Side-chain swaps in an antibody Fv against a cupin domain protein

The target was an (S)-ureidoglycine aminohydrolase cupin domain-containing protein from Alphaproteobacteria.

Target sequence: MVGEPKHRTWNVEDDGEGTYAGLWESTPGEWRIEYDEWEFCHIISGEGTVTHDDGTTLRYGPGDAFVLRPGFRGTWRVDLTTRKHYVIRT

Starting Fv, numbered sequentially along each chain: VH: QVQLLESGGKLVKPGGSLRLSCAASGFTNKAPDTIWIRQAPGKGLEWISYIDVIHKYVIYADSLMGRFTISRDNAKNSLYLQMNSLRTEDTAVYYCARTESLIDPSGKFFNYLGHWGQGTLVTVSS VL: DIVMTQSPLSLPVTPGEPASISCRSSQSLLDSDGDDELEWYLQKPGQSPQLLIYLASNRASGVPDRFSGSGSGTDFTLKISRVEAEDAGVYYCMQDSWNIGTFGGGTKVEIK

Structure prediction before any mutation:
Amino acid sequence: MVGEPKHRTWNVEDDGEGTYAGLWESTPGEWRIEYDEWEFCHIISGEGTVTHDDGTTLRYGPGDAFVLRPGFRGTWRVDLTTRKHYVIRT
Amino acid sequence: QVQLLESGGKLVKPGGSLRLSCAASGFTNKAPDTIWIRQAPGKGLEWISYIDVIHKYVIYADSLMGRFTISRDNAKNSLYLQMNSLRTEDTAVYYCARTESLIDPSGKFFNYLGHWGQGTLVTVSS
Amino acid sequence: DIVMTQSPLSLPVTPGEPASISCRSSQSLLDSDGDDELEWYLQKPGQSPQLLIYLASNRASGVPDRFSGSGSGTDFTLKISRVEAEDAGVYYCMQDSWNIGTFGGGTKVEIK
């Protein structure tokens, strides 16, 4: 991991069946992500890059939306403090 | 009706180990998020660890110096605190608590310690 | 490593009179939204702590309006306009910036 990113979460939905939704925030840094869940991300603010292990890269900024699917393995890099809405299905 | 119940507190000699349990019941989901807080006799509250089950993120207070480990058993709906290399200053009532996230009427997100167990006493003494 | 300092440590109060409790943090608690990540809890004798105030100044649901929080940045105050017998207990401020919690040392409010 690069840097000392700090994370915080406000999870406001939990249906008891693996659905979560809320607000998430991270300061700059880079860490490995390994998804066994489905996640919709809507970026509110910040900039960064999500990179798959195969080298495919998604750079994001404010207003962007994307989905991370089960089996995704790679890294999340935050360049400017990132805040997102999320919906997660496990 | 949601409930958190700690167990496992007892008398232990310095240098020993002890595992505390936090059992949750009455929650609508099967994976409640919990934290550990302790209170030494006659002293204030001390936050010691937090787990974000959704993002697989765990934090410990630096004062623990890596001696405690939080873990979770989803099948039993239970949270554990493994305490190693215990010292006399670890003597305390240990609470498990759950962080709740809400949106207030003005639309602001906030977190708070909304559910607390009754606590379990750990005494570390020779 | 945010340090939270409360004063006074003990506060004897006559019923019906006001009470004021101070909390100071070693670092600003303002977040990027302009909100202070500061909470107040009351631990009544023999009970677990209960939330009184969130984001420095907002009363939690069911908390009487005699409780008010104020302050910003590093200096915060909890006020009770007219203390009642059920207000006895230990009051704690807590910061929870980035899910890393720190409690103040507590203020014991005693009814005289």

All structures and outcomes here were predicted by computation, and none was measured.

The first variant changed light Asp31 to Tyr and light Asn99 to Leu, and was predicted to be neutral. Tyr31 rested against target Arg8 in place of a salt bridge, while Leu99 kept the contact with that arginine and added target His7. Heavy Tyr57 gained a hydrogen bond to target Trp24 as heavy His55 lost one to target Thr9. Gains and losses may have cancelled, and the starting Fv remained the working design.

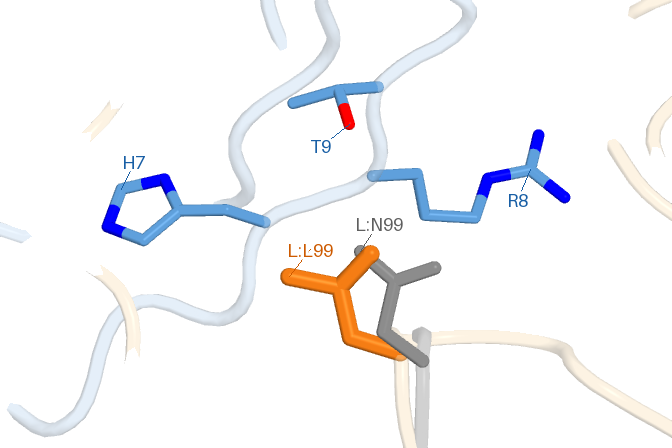
Light Asn99 to Leu beside target His7, Arg8 and Thr9, with the old side chain gray, the new one orange and the target's residues blue. The close-ups each come from a single predicted structure, whose polar contacts are dashed; the discussion ignores those that don't recur across predictions.

Light Asp33 to Glu, together with light Trp98 to Gln, ranked about level with the working design. Glu33 still touched target Arg83 but no longer formed a salt bridge. The broad tryptophan ring had lain against target Lys6, His7, Arg8, Glu25 and Thr27, whereas glutamine only grazed Lys6 and Arg8. New contacts elsewhere, including a hydrogen bond from the light Asp96 backbone to target Arg8, may have compensated. Neither swap was kept.

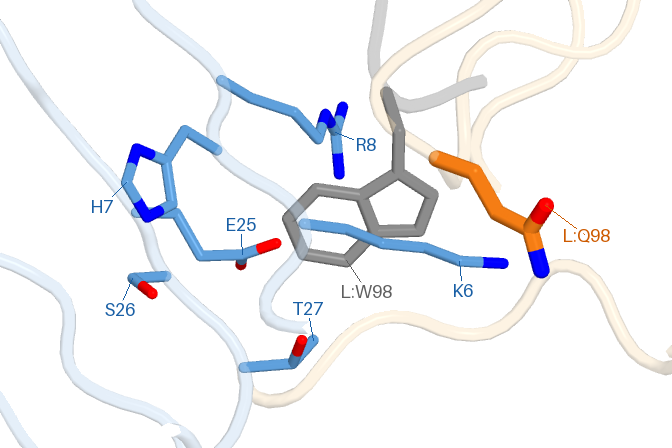
Light Trp98 to Gln, with target Lys6 to Arg8 and Glu25 to Thr27.

Swapping light Glu37 to Asp made no appreciable difference to the ranking. Aspartate carries the same charge on a side chain one carbon shorter, and it preserved the salt bridge with target Arg8. The flexible arginine apparently accommodated either length, and glutamate stayed.

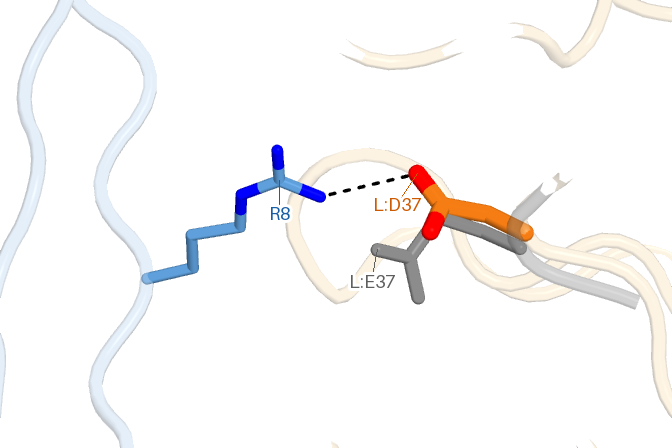
Light Glu37 to Asp beside target Arg8.

Light Ser32 to Pro was then combined with light Glu37 to Asp, and the modelled interface neither improved nor deteriorated. Serine had brushed target Arg8, Glu25 and Arg83; proline brushed only Arg8. That arginine kept its salt bridge to light position 37 but lost the one to light Asp31, suggesting that the latter was dispensable. The working design was unchanged.

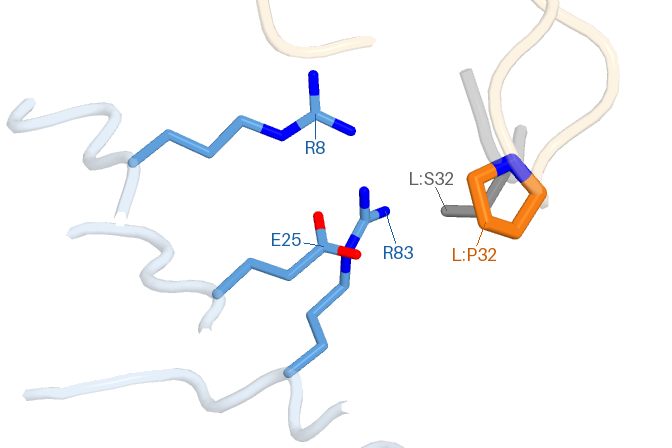
Light Ser32 to Pro near target Arg8, Glu25 and Arg83.

A variant with heavy Phe110 to Val and light Asn99 to Ser ranked better. Asparagine had leaned on target Arg8, whereas the smaller serine formed a hydrogen bond with the backbone of target His7. Heavy position 110 made only glancing contact with target Trp10 before and after. The new bond was a plausible source of the gain, although neither swap was tested alone. Heavy Ser101 lost its bond to the target Asn11 backbone, and light Asp31 its salt bridge with target Arg8. Both swaps entered the working design.

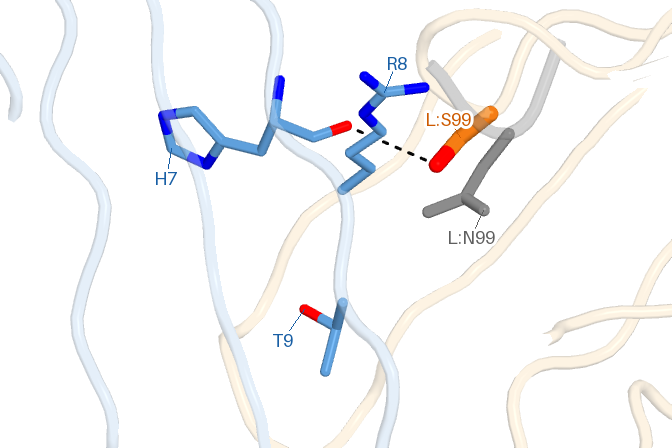
Light Asn99 to Ser beside target His7, Arg8 and Thr9.

With heavy Asn29 to Ser and heavy Tyr57 to Ser, the modelled interface deteriorated. Ser29 stayed against target Asp14 and added a hydrogen bond to it. Tyr57 had covered target Lys6 and His7 and bonded to the His7 backbone, but Ser57 scarcely reached the histidine. The cost could not be assigned to either swap alone, and both were dropped.

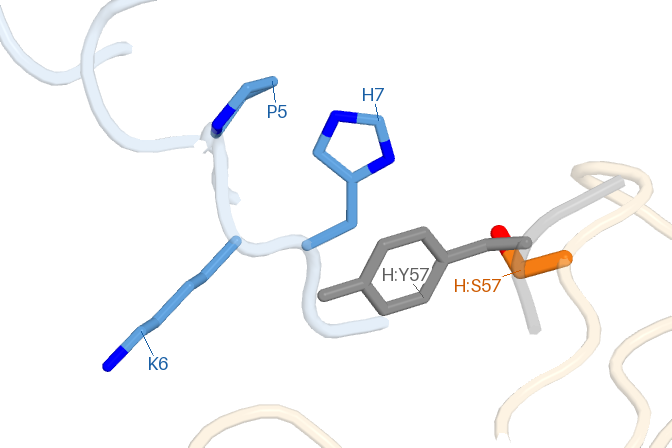
Heavy Tyr57 to Ser, with target Pro5, Lys6 and His7.

Heavy Thr28 to Glu was predicted to be deleterious. Threonine had faint contacts with target Asp14 and Gly16, and glutamate retained only the second. So small a change explained little, though an added negative charge near target Asp14 may have been repelled. Threonine was retained.

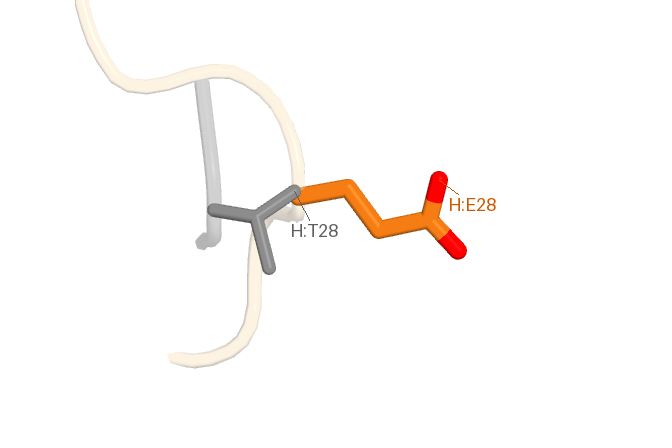
Heavy Thr28 to Glu, with no target residue close enough to be drawn.

Light Trp98 to Gln, now made alone, was inferior by the score. The ring's contacts with target Lys6 to Arg8 and Glu25 to Thr27 gave way to a hydrogen bond from the glutamine backbone to target Lys6, and the Fv shifted on the target. Heavy Tyr50 bonded to the target His7 backbone and heavy His55 to target Glu39 and Lys84, but heavy residues 29 to 31 lost contacts with target Asp14 and Gly16. In this background the tryptophan seemed to steady the whole arrangement, and it stayed.

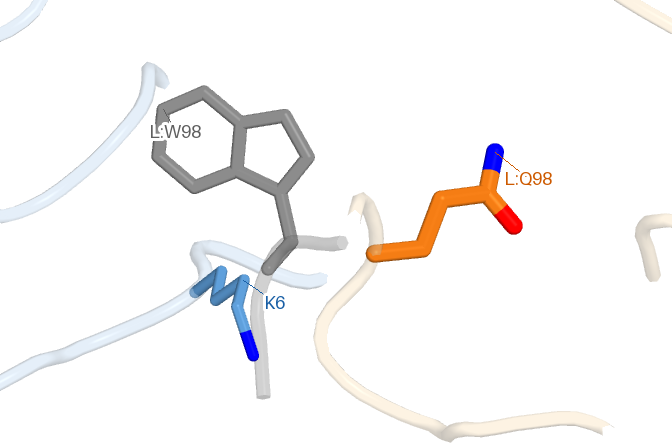
Light Trp98 to Gln near target Lys6, with the old binder laid onto the new pose.

The swap of heavy Ile103 to Leu ranked worse. Isoleucine had sat against target Val12, which leucine hardly touched. The two are equal in size but branch at different carbons, so the result pointed to shape as important in this hydrophobic contact. Leucine was set aside.

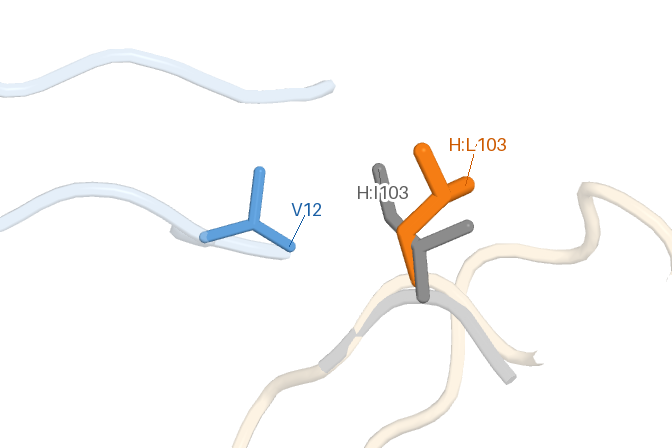
Heavy Ile103 to Leu beside target Val12.

When light Ser32 was changed to Gly, the modelled interface deteriorated. Serine's marginal contacts with target Glu25 and Arg83 disappeared, leaving no consistent contact. These seemed too slight to explain the outcome, and the working design kept serine.

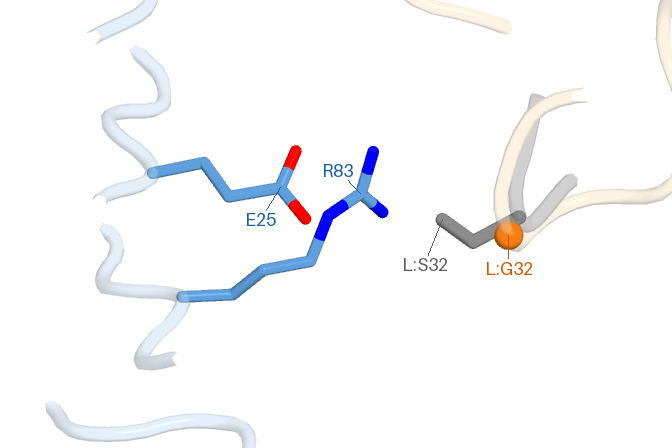
Light Ser32 to Gly near target Glu25 and Arg83.

Heavy Tyr57 to Val was predicted to be neutral. Valine gave up the packing against target Lys6 and His7, and the His7 backbone lost its hydrogen bonds to both heavy Tyr57 and light Ser99. The contacts did not explain this tolerance, which cautioned against blaming the earlier double serine result simply on the missing ring. Valine was not adopted.

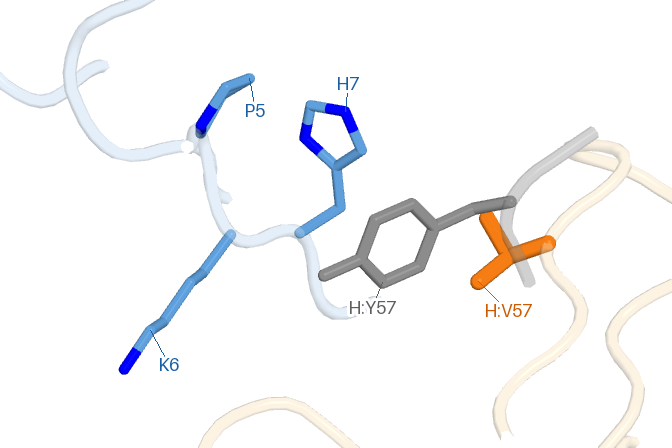
Heavy Tyr57 to Val, with target Pro5, Lys6 and His7.

Heavy Pro32 to Met, paired with heavy Leu102 to Val, ranked worse. Methionine lost proline's slight touch on target Asp14, while position 102 remained at the fringe of target Val12. Heavy Tyr57 gained a bond to the target Arg8 backbone. Removing proline might have loosened its loop, but the contacts offered no clear cause, and the pair was discarded.

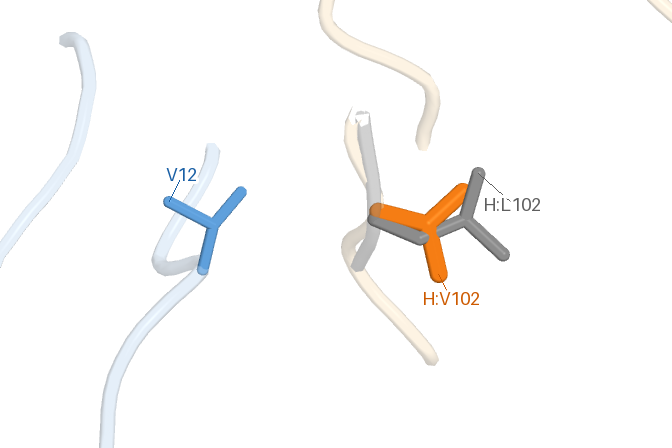
Heavy Leu102 to Val beside target Val12.

Changing light Ser32 to Asn left the ranking about where it was. Asparagine, also small and polar, still skimmed target Glu25 but no longer reached target Arg83. That faint arginine contact therefore appeared unnecessary. The swap was not carried forward.

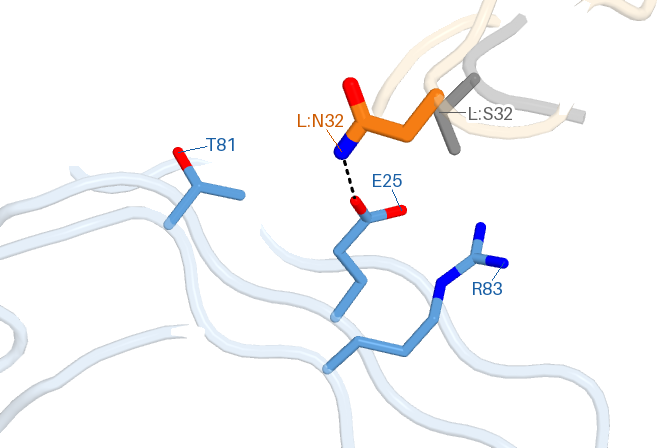
Light Ser32 to Asn near target Glu25, Thr81 and Arg83.

With heavy Asn29 to Gly and heavy Asp33 to Gln, the modelled interface improved. Aspartate had hardly reached target Thr9, whereas glutamine, longer and able to donate hydrogen bonds, lay against it and bonded to its backbone. Gly29 only grazed target Asp14 and Gly16, where asparagine had rested on Asp14. Heavy Pro32 took over contact with target Tyr20 from heavy Ala31, which also lost its backbone bond to target Asp14, and heavy Ser101 regained its bond to the target Asn11 backbone. Glutamine's reach, glycine's flexibility or both could have been responsible. Both joined the working design.

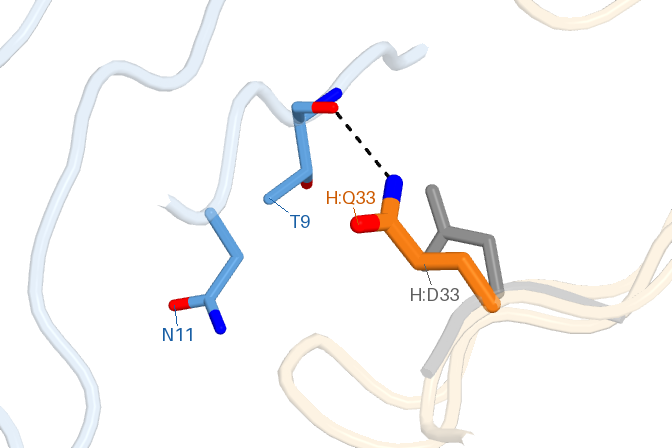
Heavy Asp33 to Gln beside target Thr9 and Asn11.

Heavy Ala31 to Gly was superior by the score. Alanine by then had no stable contact with the target, while glycine restored the backbone hydrogen bond to target Asp14. Glycine can adopt backbone angles that are unfavorable for alanine, which probably let the loop turn toward the aspartate. Here the gain belonged to a single swap, and it was carried forward.

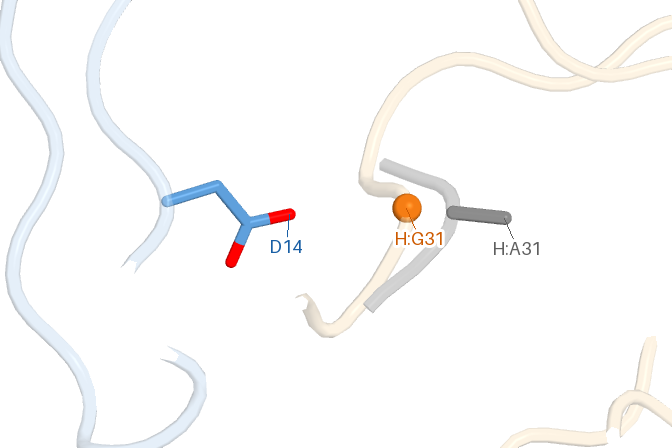
Heavy Ala31 to Gly beside target Asp14.

Heavy Phe109 to Trp and heavy Val110 to Leu were together predicted to be neutral. Tryptophan covered the same target patch as phenylalanine, formed by Trp10, Val12, Gly22 and Leu23, and position 110 remained peripheral to target Trp10. The added bulk reached nothing new, and heavy Ile103 lost its packing against target Val12. Neither swap was retained.

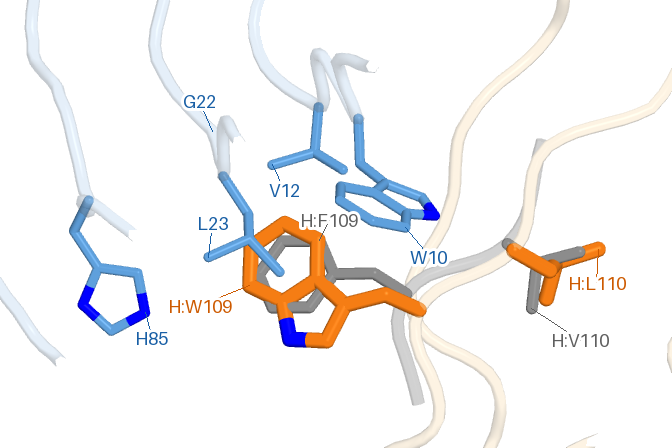
Heavy Phe109 to Trp and heavy Val110 to Leu, with target Trp10, Val12, Gly22, Leu23 and His85.

A variant combining heavy Leu102 to Phe with light Ser32 to Gly was comparable by the score. Phenylalanine, like leucine, only skirted target Val12, and glycine lost a faint contact with target Arg83. Glycine alone had ranked worse earlier, so its partner swap or the altered background may have masked that cost. The working design stood.

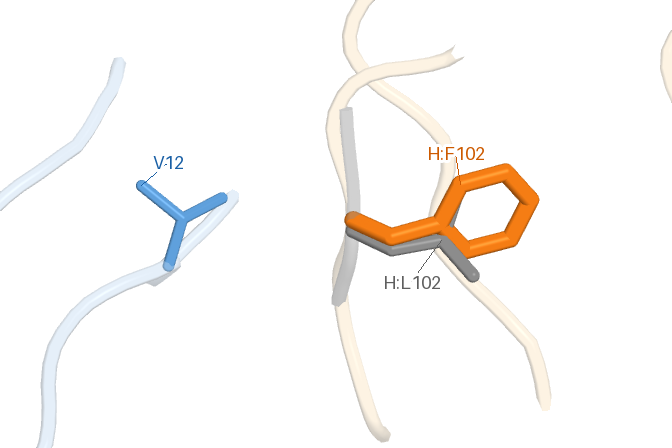
Heavy Leu102 to Phe beside target Val12.

Heavy Gly29 to Lys with heavy Asn111 to Gln ranked about the same. Lysine settled against target Asp14 without forming a salt bridge. Glutamine, an amide like asparagine, preserved the bond to the target Thr9 backbone and the contact with target Trp10. Heavy Lys30 gained packing against target Tyr20 while heavy Gln33 lost its packing against target Thr9, apparently an even exchange. These swaps were left out.

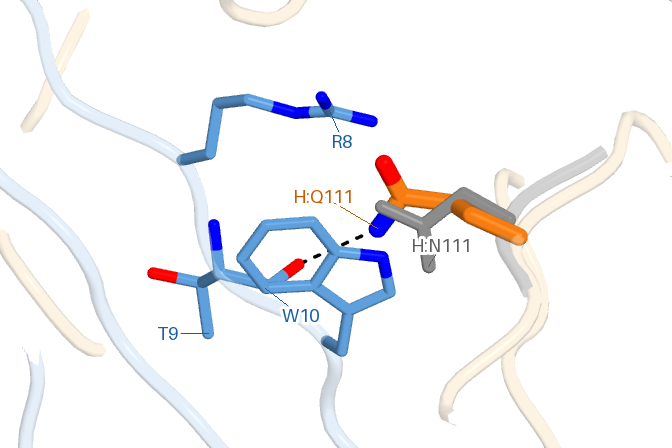
Heavy Asn111 to Gln, with target Arg8, Thr9 and Trp10.

The best design overall carried heavy Asn29 to Gly, Ala31 to Gly, Asp33 to Gln and Phe110 to Val, along with light Asn99 to Ser. It ranked far better than the starting Fv, and its interface was predicted with confidence.

Final design: VH: QVQLLESGGKLVKPGGSLRLSCAASGFTGKGPQTIWIRQAPGKGLEWISYIDVIHKYVIYADSLMGRFTISRDNAKNSLYLQMNSLRTEDTAVYYCARTESLIDPSGKFVNYLGHWGQGTLVTVSS VL: DIVMTQSPLSLPVTPGEPASISCRSSQSLLDSDGDDELEWYLQKPGQSPQLLIYLASNRASGVPDRFSGSGSGTDFTLKISRVEAEDAGVYYCMQDSWSIGTFGGGTKVEIK

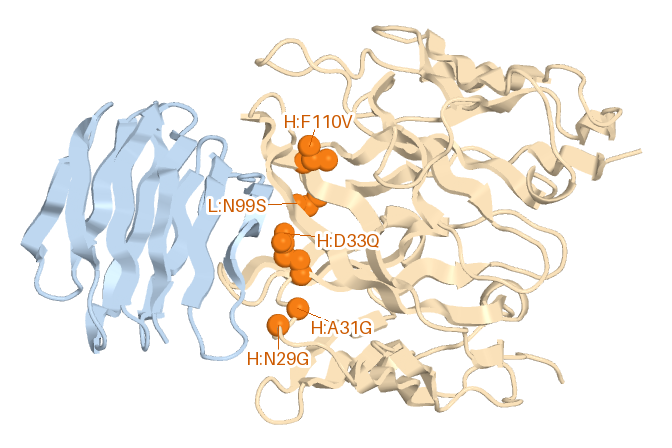
The whole final complex, with the target pale blue, the binder pale orange and the side chains that differ from the start as orange spheres.

The predictions favored a binder that followed the target from His7 to Asp14 with well-placed hydrogen bonds. Polar side chains met the target backbone: light Ser99 and heavy Tyr57 at His7, the amides of heavy Gln33 and Asn111 at Thr9, and heavy Ser101 at Asn11. Heavy Asp52 and His55 also bonded to target Thr9, and the backbone of heavy Lys30 and Gly31 engaged target Asp14, with glycine preferred to alanine at heavy 31.

Around these bonds, the favored design placed aromatic rings on broad surfaces, with light Trp98 spanning target Lys6 to Arg8, Glu25 and Thr27, and heavy Phe109 covering the patch around target Trp10. Heavy Ile103 fitted target Val12, and heavy Pro32 and Ile54 met target Tyr20. An acid of either length at light 37 paired with target Arg8, while light Asp33 paired with target Arg83 and the untested heavy Lys56 with target Glu37.

The predictions argued against glutamate at heavy 28, leucine at heavy 103 and, as lone swaps, glutamine at light 98 or glycine at light 32. They also disfavored serines at both heavy 29 and 57, and methionine at heavy 32 combined with valine at heavy 102. Variants with larger rings brought no predicted benefit, whereas every variant that ranked better had gained a hydrogen bond involving the backbone of one partner.